Client: The PqqD family protein from Hyphomicrobiaceae offers a patch of strands and loops that mixes phenylalanines and other oily side chains with charged ones. How does a nanobody cover the oily parts while satisfying the polar groups beside them?

The target is: MLHRTVPRQAFGFFTEEMDGESVLFRLGRPKAIHLNETAALIWKLSDGTRSVQDLIDFLKAEYPDAQSDVEVDVERAVADLMRVGALLSTEAKSATP

The starting nanobody is: QVQLQESGGGLVQAGGSLRLSCTYSGQTDGIKVMGWFRQAPGKERETVATIILSSGSTQYADAVKGRFTISRDNAKDTVYLEMNSLKPEDTAVYYCASAALRPGLKPEYNWGQGTQVTVSS

A model of the two together, with the target as the first chain:
Amino acid sequence: MLHRTVPRQAFGFFTEEMDGESVLFRLGRPKAIHLNETAALIWKLSDGTRSVQDLIDFLKAEYPDAQSDVEVDVERAVADLMRVGALLSTEAKSATP
Amino acid sequence: QVQLQESGGGLVQAGGSLRLSCTYSGQTDGIKVMGWFRQAPGKERETVATIILSSGSTQYADAVKGRFTISRDNAKDTVYLEMNSLKPEDTAVYYCASAALRPGLKPEYNWGQGTQVTVSS
Repeated sequence: MLHRTVPRQAFGFFTEEMDGESVLFRLGRPKAIHLNETAALIWKLSDGTRSVQDLIDFLKAEYPDAQSDVEVDVERAVADLMRVGALLSTEAKSATP
Repeated sequence: QVQLQESGGGLVQAGGSLRLSCTYSGQTDGIKVMGWFRQAPGKERETVATIILSSGSTQYADAVKGRFTISRDNAKDTVYLEMNSLKPEDTAVYYCASAALRPGLKPEYNWGQGTQVTVSS
């Protein structure tokens, strides 16, 4: 289930900002990917400690006027970054105790 | 264009150390990331280590963590790979690489010619 997925940045991908735009690239690959504000924030926050649901909850708090769109925007950003291999996914672990 | 020149390769016994150097020149003002790659015969080229020039932040392949260190000297436009505790499986041609972003967010990638590292058992 995507909402329980814990995304983490894959080895070898980087972001840089230039002229107010964010770009994701990988050394040795020919294409760079432009990131919108949501995707750039998702990339930055995906350190392996936050589930997709955590990201949705965080962004709803940050953008209260756009709450109805946040879930779709986060889901799309995570899915797109995983499709290109920039985010790795694990499922949030069940409580062990 | 960015021109990259590697040096420091050679023959070393297992357990030994080497330091590779990569000097970059040309249109260097847009370089964001430098890295070292390696390719053993019959294998695909793989990333060894990378460094973000603005922050100094580094990443390493699992196979080299704790043994290799990437660093930079901005005054000399040079990136280093310090390789310690070398193993025969580290034998490969090592390539320096750069990633630059040019106006219009156009990525430019450049590769050096490579330097051979041979680790004997």

Consultant: The structures and outcomes here all come from prediction, with no binding measured. Residues are numbered sequentially along each chain, without an antibody numbering scheme.

Client: In the binder, CDR2 Ile52 rests on target Phe14, and CDR3 Arg102 grazes target Met18. Is the I52P/R102S variant likely to gain or lose affinity?

Consultant: Likely neither. Proline still meets Phe14, and the serine makes no lasting contact, suggesting that the arginine contributes little. Hydrogen bonds gained elsewhere may offset some lost CDR3 packing.

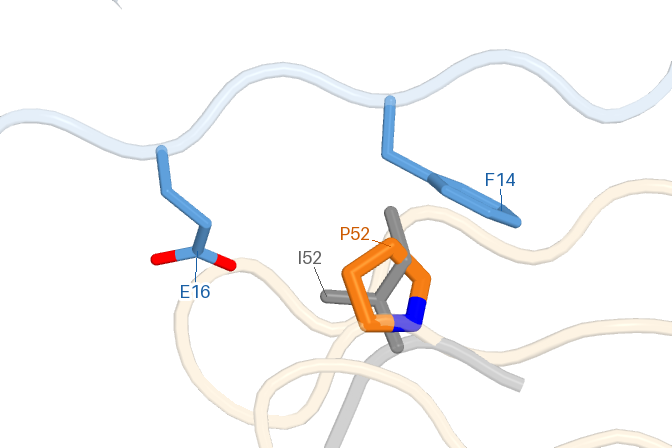
I52P near target Phe14 and Glu16, with the old side chain gray, the new one orange and the target blue. Throughout, dashed lines are the polar contacts of just the one model drawn; the text counts only contacts that most of the models share.

Client: If I try I52L alone at that Phe14 contact, what would you anticipate?

Consultant: Essentially no change in predicted binding. Leucine keeps the contact, so several nonpolar shapes seem acceptable. Binder Ser54 gains a hydrogen bond to target Glu16, without evident benefit.

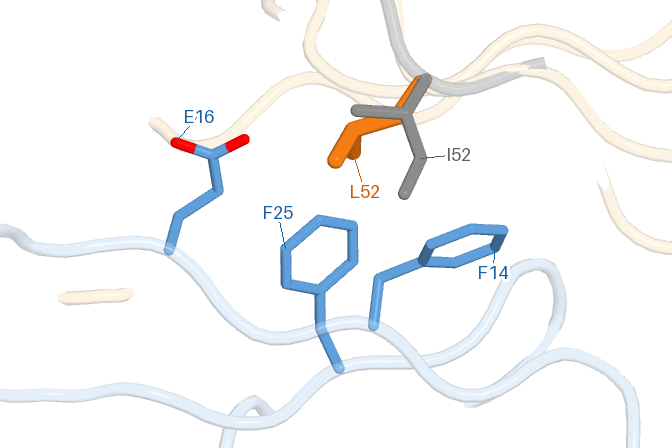
I52L with target Phe14, Glu16 and Phe25.

Client: Binder Gln59 in CDR2 lies against target Phe11 and Phe14 and hydrogen-bonds to the Gly12 backbone. Binder Leu105 in CDR3 touches target Met18, Val23 and His34. Would Q59I/L105W compromise the hold?

Consultant: Yes, likely so, and the model finds no reliable placement for the binder. Isoleucine cannot make that side-chain hydrogen bond, and tryptophan may be too bulky, but their effects cannot be separated.

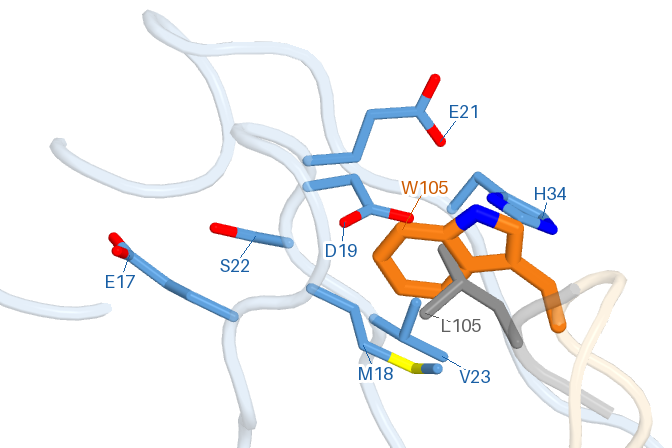
L105W with target Met18, Val23 and His34.

Client: Binder Tyr109 in CDR3 leans on target Leu27 and Arg29 and hydrogen-bonds to the Arg29 backbone. How does Y109N change affinity?

Consultant: It probably raises it greatly, making this the best design so far. Asparagine sits against target Gly28 and hydrogen-bonds to the backbones of Gly28 and Arg29. A smaller residue may simply fit this loop more easily than tyrosine's ring.

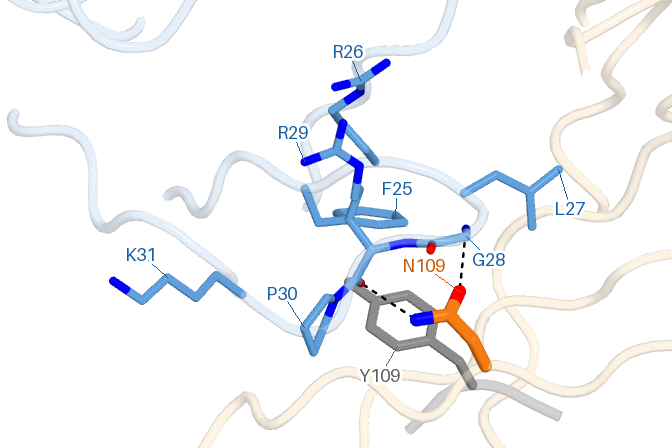
Y109N beside the target loop containing Leu27, Gly28 and Arg29.

Client: With Y109N carried forward, take binder Thr50 in CDR2, which touches target Phe14. Is T50V favourable or unfavourable?

Consultant: Neither; it looks neutral in the prediction, so threonine stays. Valine has nearly the same shape and keeps the Phe14 contact, suggesting that the hydroxyl is dispensable.

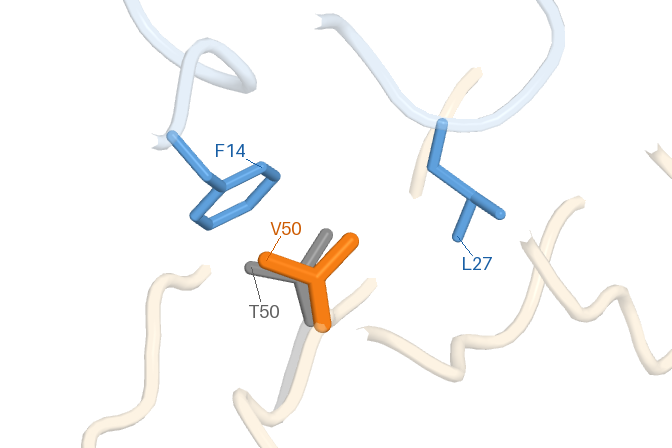
T50V with target Phe14 and Leu27.

Client: Binder Gly35 in CDR1 just brushes target Leu27, and Pro107 in CDR3 rests on target Lys31 and Ala32. If G35F/P107W were the only difference from the best design so far, would binding remain the same?

Consultant: No, it is predicted to fall sharply, with no dependable bound arrangement. Large rings replacing small residues could crowd the interface or disturb the nanobody itself. Either change might be responsible.

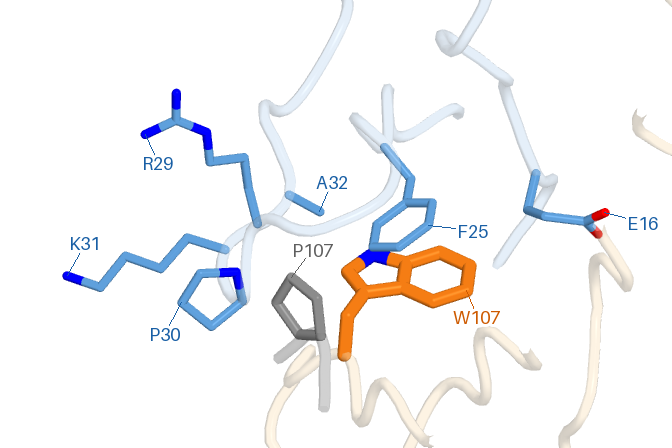
P107W with target Pro30, Lys31 and Ala32.

Client: Binder Lys32 in CDR1 lies against target Glu16. Is K32N likely to gain or lose affinity?

Consultant: Affinity probably holds. Asparagine touches target Phe25 instead, and several CDR3 contacts rearrange. A positive charge beside Glu16 looks attractive on paper, but appears unnecessary here.

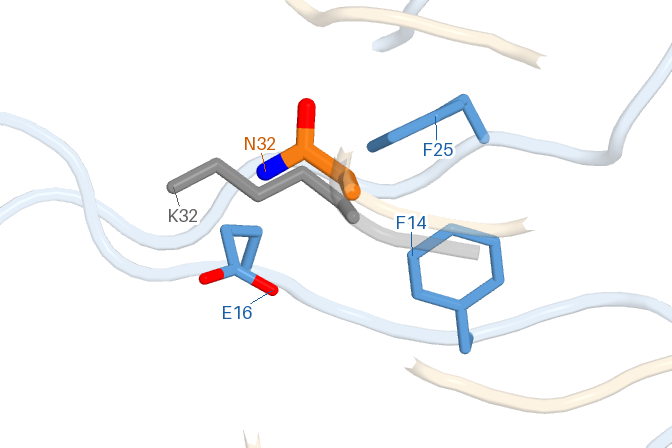
K32N with target Phe14, Glu16 and Phe25.

Client: Binder Leu101 in CDR3 contacts target Glu16 and Phe25. What would you expect from L101N?

Consultant: A decline in predicted binding. Asparagine only skims Met18 and Phe25, while binder Leu105 and Pro107 also lose contacts. Leucine's oily side chain probably covers Phe25 and steadies the loop in a way a polar amide cannot.

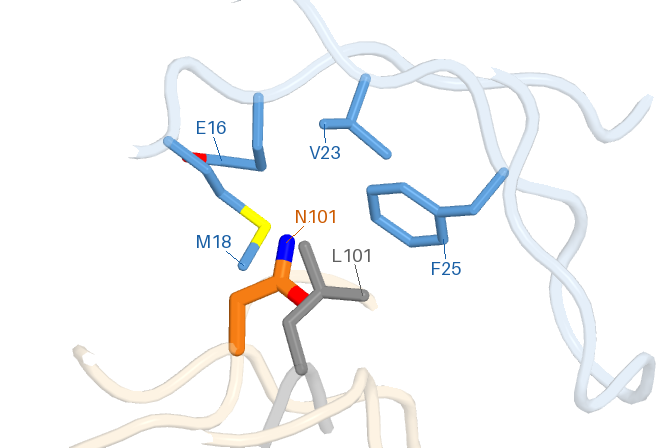
L101N with target Glu16, Met18, Val23 and Phe25.

Client: Binder Gly35 brushes target Leu27, and Leu105 now lies on target Met18 and Val23. Would G35S/L105K compromise the hold?

Consultant: Unlikely; the hold probably stays the same. Serine still just reaches Leu27, and lysine makes no stable contact. Binder Leu101 and Pro103 take up Met18, and Trp111 meets Leu27, which may compensate for the missing leucine.

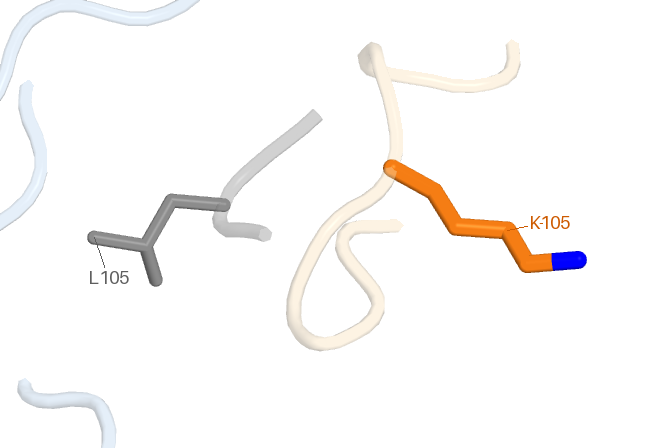
L105K, with the old binder overlaid on the new pose and no target residue near enough to be drawn.

Client: Back to binder Thr50, against target Phe14. How does T50K change affinity?

Consultant: It probably lowers it severely, and no credible pose emerges. Since valine is tolerated, the likely trouble is fitting a long, charged side chain into a snug spot beside an aromatic ring.

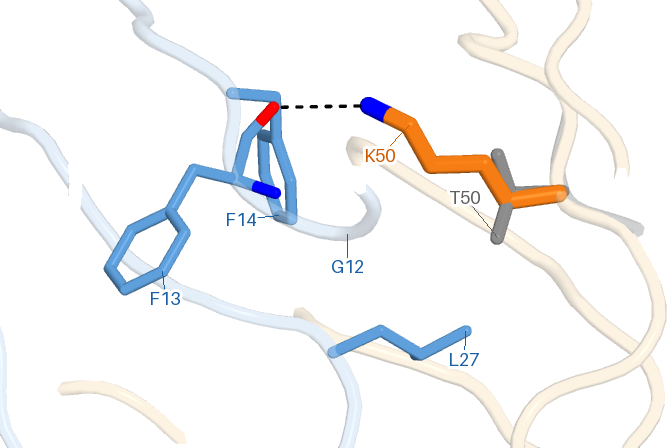
T50K with target Gly12, Phe13, Phe14 and Leu27.

Client: Binder Ser54 in CDR2 has no consistent target contact in the best design so far. Is S54Y favourable or unfavourable?

Consultant: It looks neutral for predicted binding. Tyrosine finds no regular partner either, so its extra surface presumably goes unused.

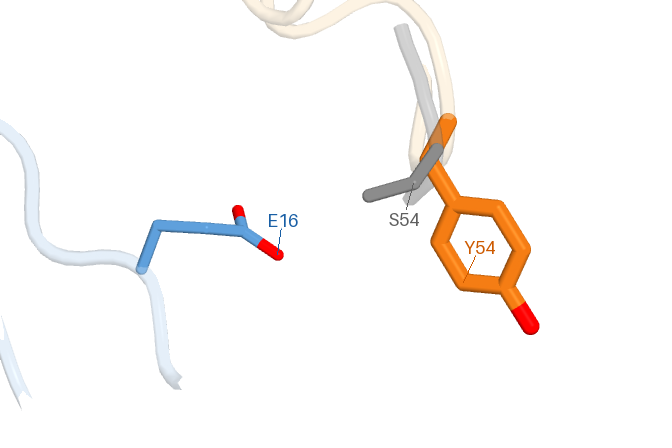
S54Y near target Glu16.

Client: Binder Val33 in CDR1 sits among target Phe14, Phe25 and Leu27, while Asn109 bonds to the Gly28 and Arg29 backbones. With V33F/N109E, would binding remain the same?

Consultant: No, a large decrease is predicted. Phenylalanine reaches target Gly12, Phe14 and Leu27 but loses Phe25. Glutamate touches Leu27 and keeps the Gly28 bond, but not the one to Arg29. The ring may overfill its hollow, or the charge may suit the loop poorly; this pair cannot tell us which.

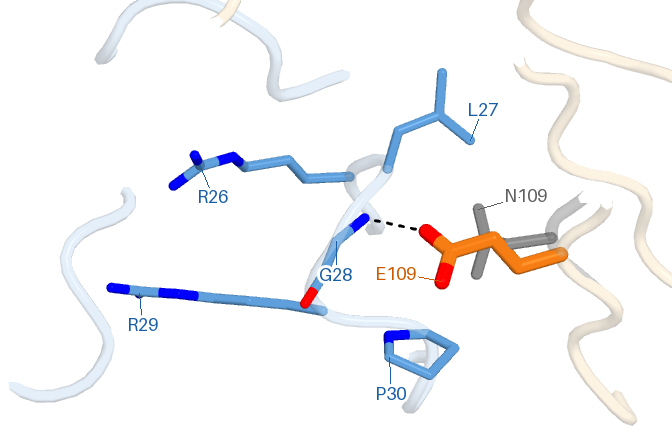
N109E with target Leu27, Gly28 and Arg29.

Client: Binder Gln59 spans target Phe11 and Phe14 and bonds to the Gly12 backbone. Is Q59H likely to gain or lose affinity?

Consultant: Likely to lose it. Histidine retains only the Phe11 contact. Glutamine's flexible chain seems able to lie along the rings while delivering its amide to the backbone, which a shorter, stiffer side chain cannot match.

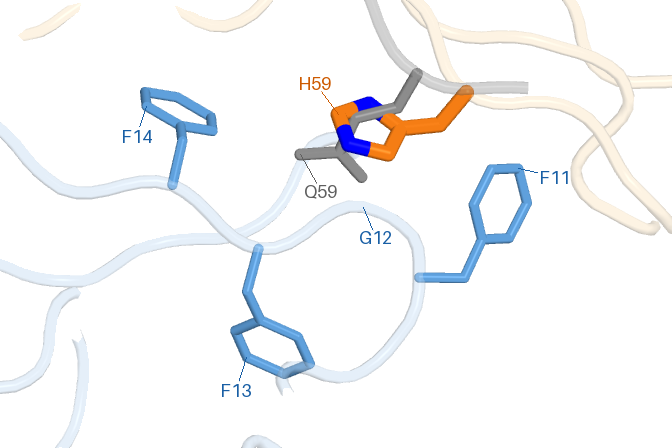
Q59H with target Phe11, Gly12 and Phe14.

Client: What would you anticipate from N109G, where the binder's asparagine bonds to the target backbone at Gly28 and Arg29?

Consultant: Essentially no change in predicted binding, although glycine makes no persistent contact. This suggests that the gain from Y109N owes more to removing tyrosine than to adding hydrogen bonds, though shifted contacts elsewhere may also compensate. Asparagine stays.

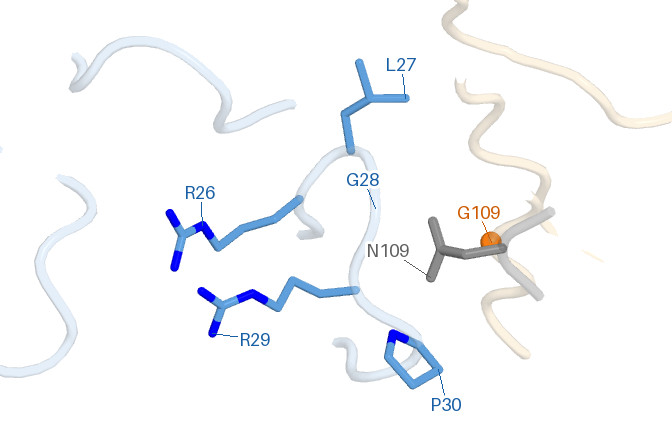
N109G with target Leu27, Gly28 and Arg29.

Client: Binder Pro107 rests on target Lys31 and Ala32. Would P107V compromise the hold?

Consultant: Unlikely; the hold would probably tighten, and this becomes the best design so far. Valine keeps both contacts, adds target Pro30 and forms a backbone-to-backbone hydrogen bond with it. Binder Leu105 makes a similar bond with Ala32. Proline lacks a backbone NH, so replacing it plausibly lets CDR3 pair with this stretch.

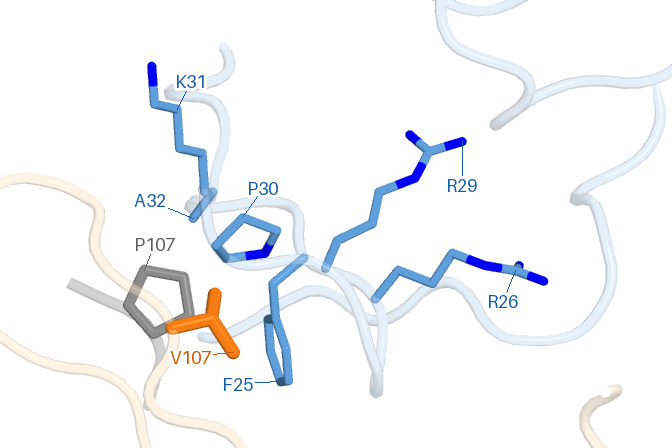
P107V with target Pro30, Lys31 and Ala32.

Client: Keeping Y109N/P107V, return to binder Thr50 and Ile52, both on target Phe14. How does T50V/I52L change affinity?

Consultant: It probably raises it, so both changes are kept. Both residues still meet Phe14, and Leu52 also reaches target Glu16. Binder Ser54 hydrogen-bonds to Glu16, and Gln59 settles against Gly12. Each change looks neutral alone in an earlier design, so the gain may depend on their combination or on the altered CDR3; the contacts do not settle which.

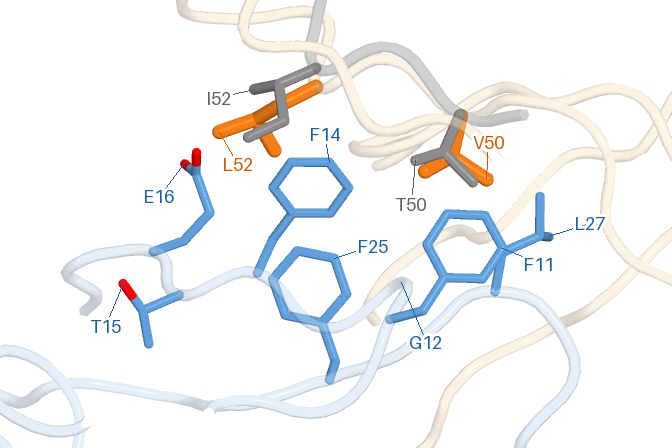
T50V/I52L with target Phe11, Phe14 and Glu16.

Client: Which design comes out best overall?

Consultant: The one carrying T50V/I52L/P107V/Y109N, with a confidently modelled interface and far better predicted binding than the start.

Its sequence is: QVQLQESGGGLVQAGGSLRLSCTYSGQTDGIKVMGWFRQAPGKERETVAVILLSSGSTQYADAVKGRFTISRDNAKDTVYLEMNSLKPEDTAVYYCASAALRPGLKVENNWGQGTQVTVSS

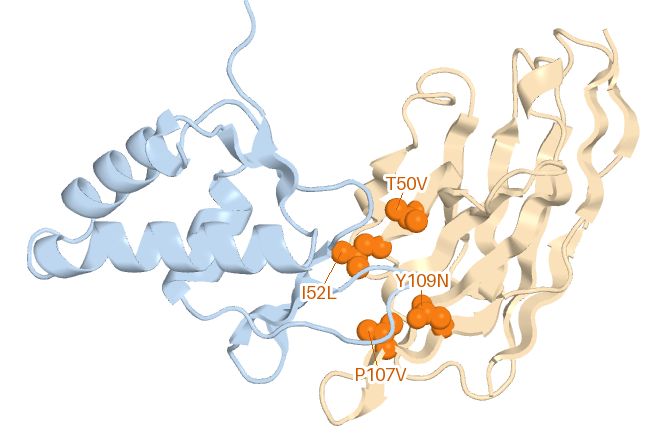
The final complex, with the target pale blue, the binder pale orange and the changed side chains as orange spheres.

Client: So what does this target want from a binder?

Consultant: The predictions favor modest nonpolar side chains over its oily patch: binder Val33, Val50 and Leu52 around target Phe14, and Leu101 on Phe25 and Met18. Framework residues add cover, with Phe37 on target Leu27, and Thr47 and Ala61 on target Phe11, though no variant tests them.

Along the target's exposed backbone, they favor binder Gln59 beside Gly12, valine at 107 to pair with Pro30, and a small, uncharged residue at 109 beside Gly28. Binder positions 32, 54 and 102 appear more forgiving, and 105 tolerates lysine alongside G35S.

They argue against lysine at binder position 50, histidine at 59, asparagine at 101 and tyrosine at 109. Large rings at 33, 35, 105 or 107, isoleucine at 59 and glutamate at 109 also deserve caution, although each appears only in a paired change.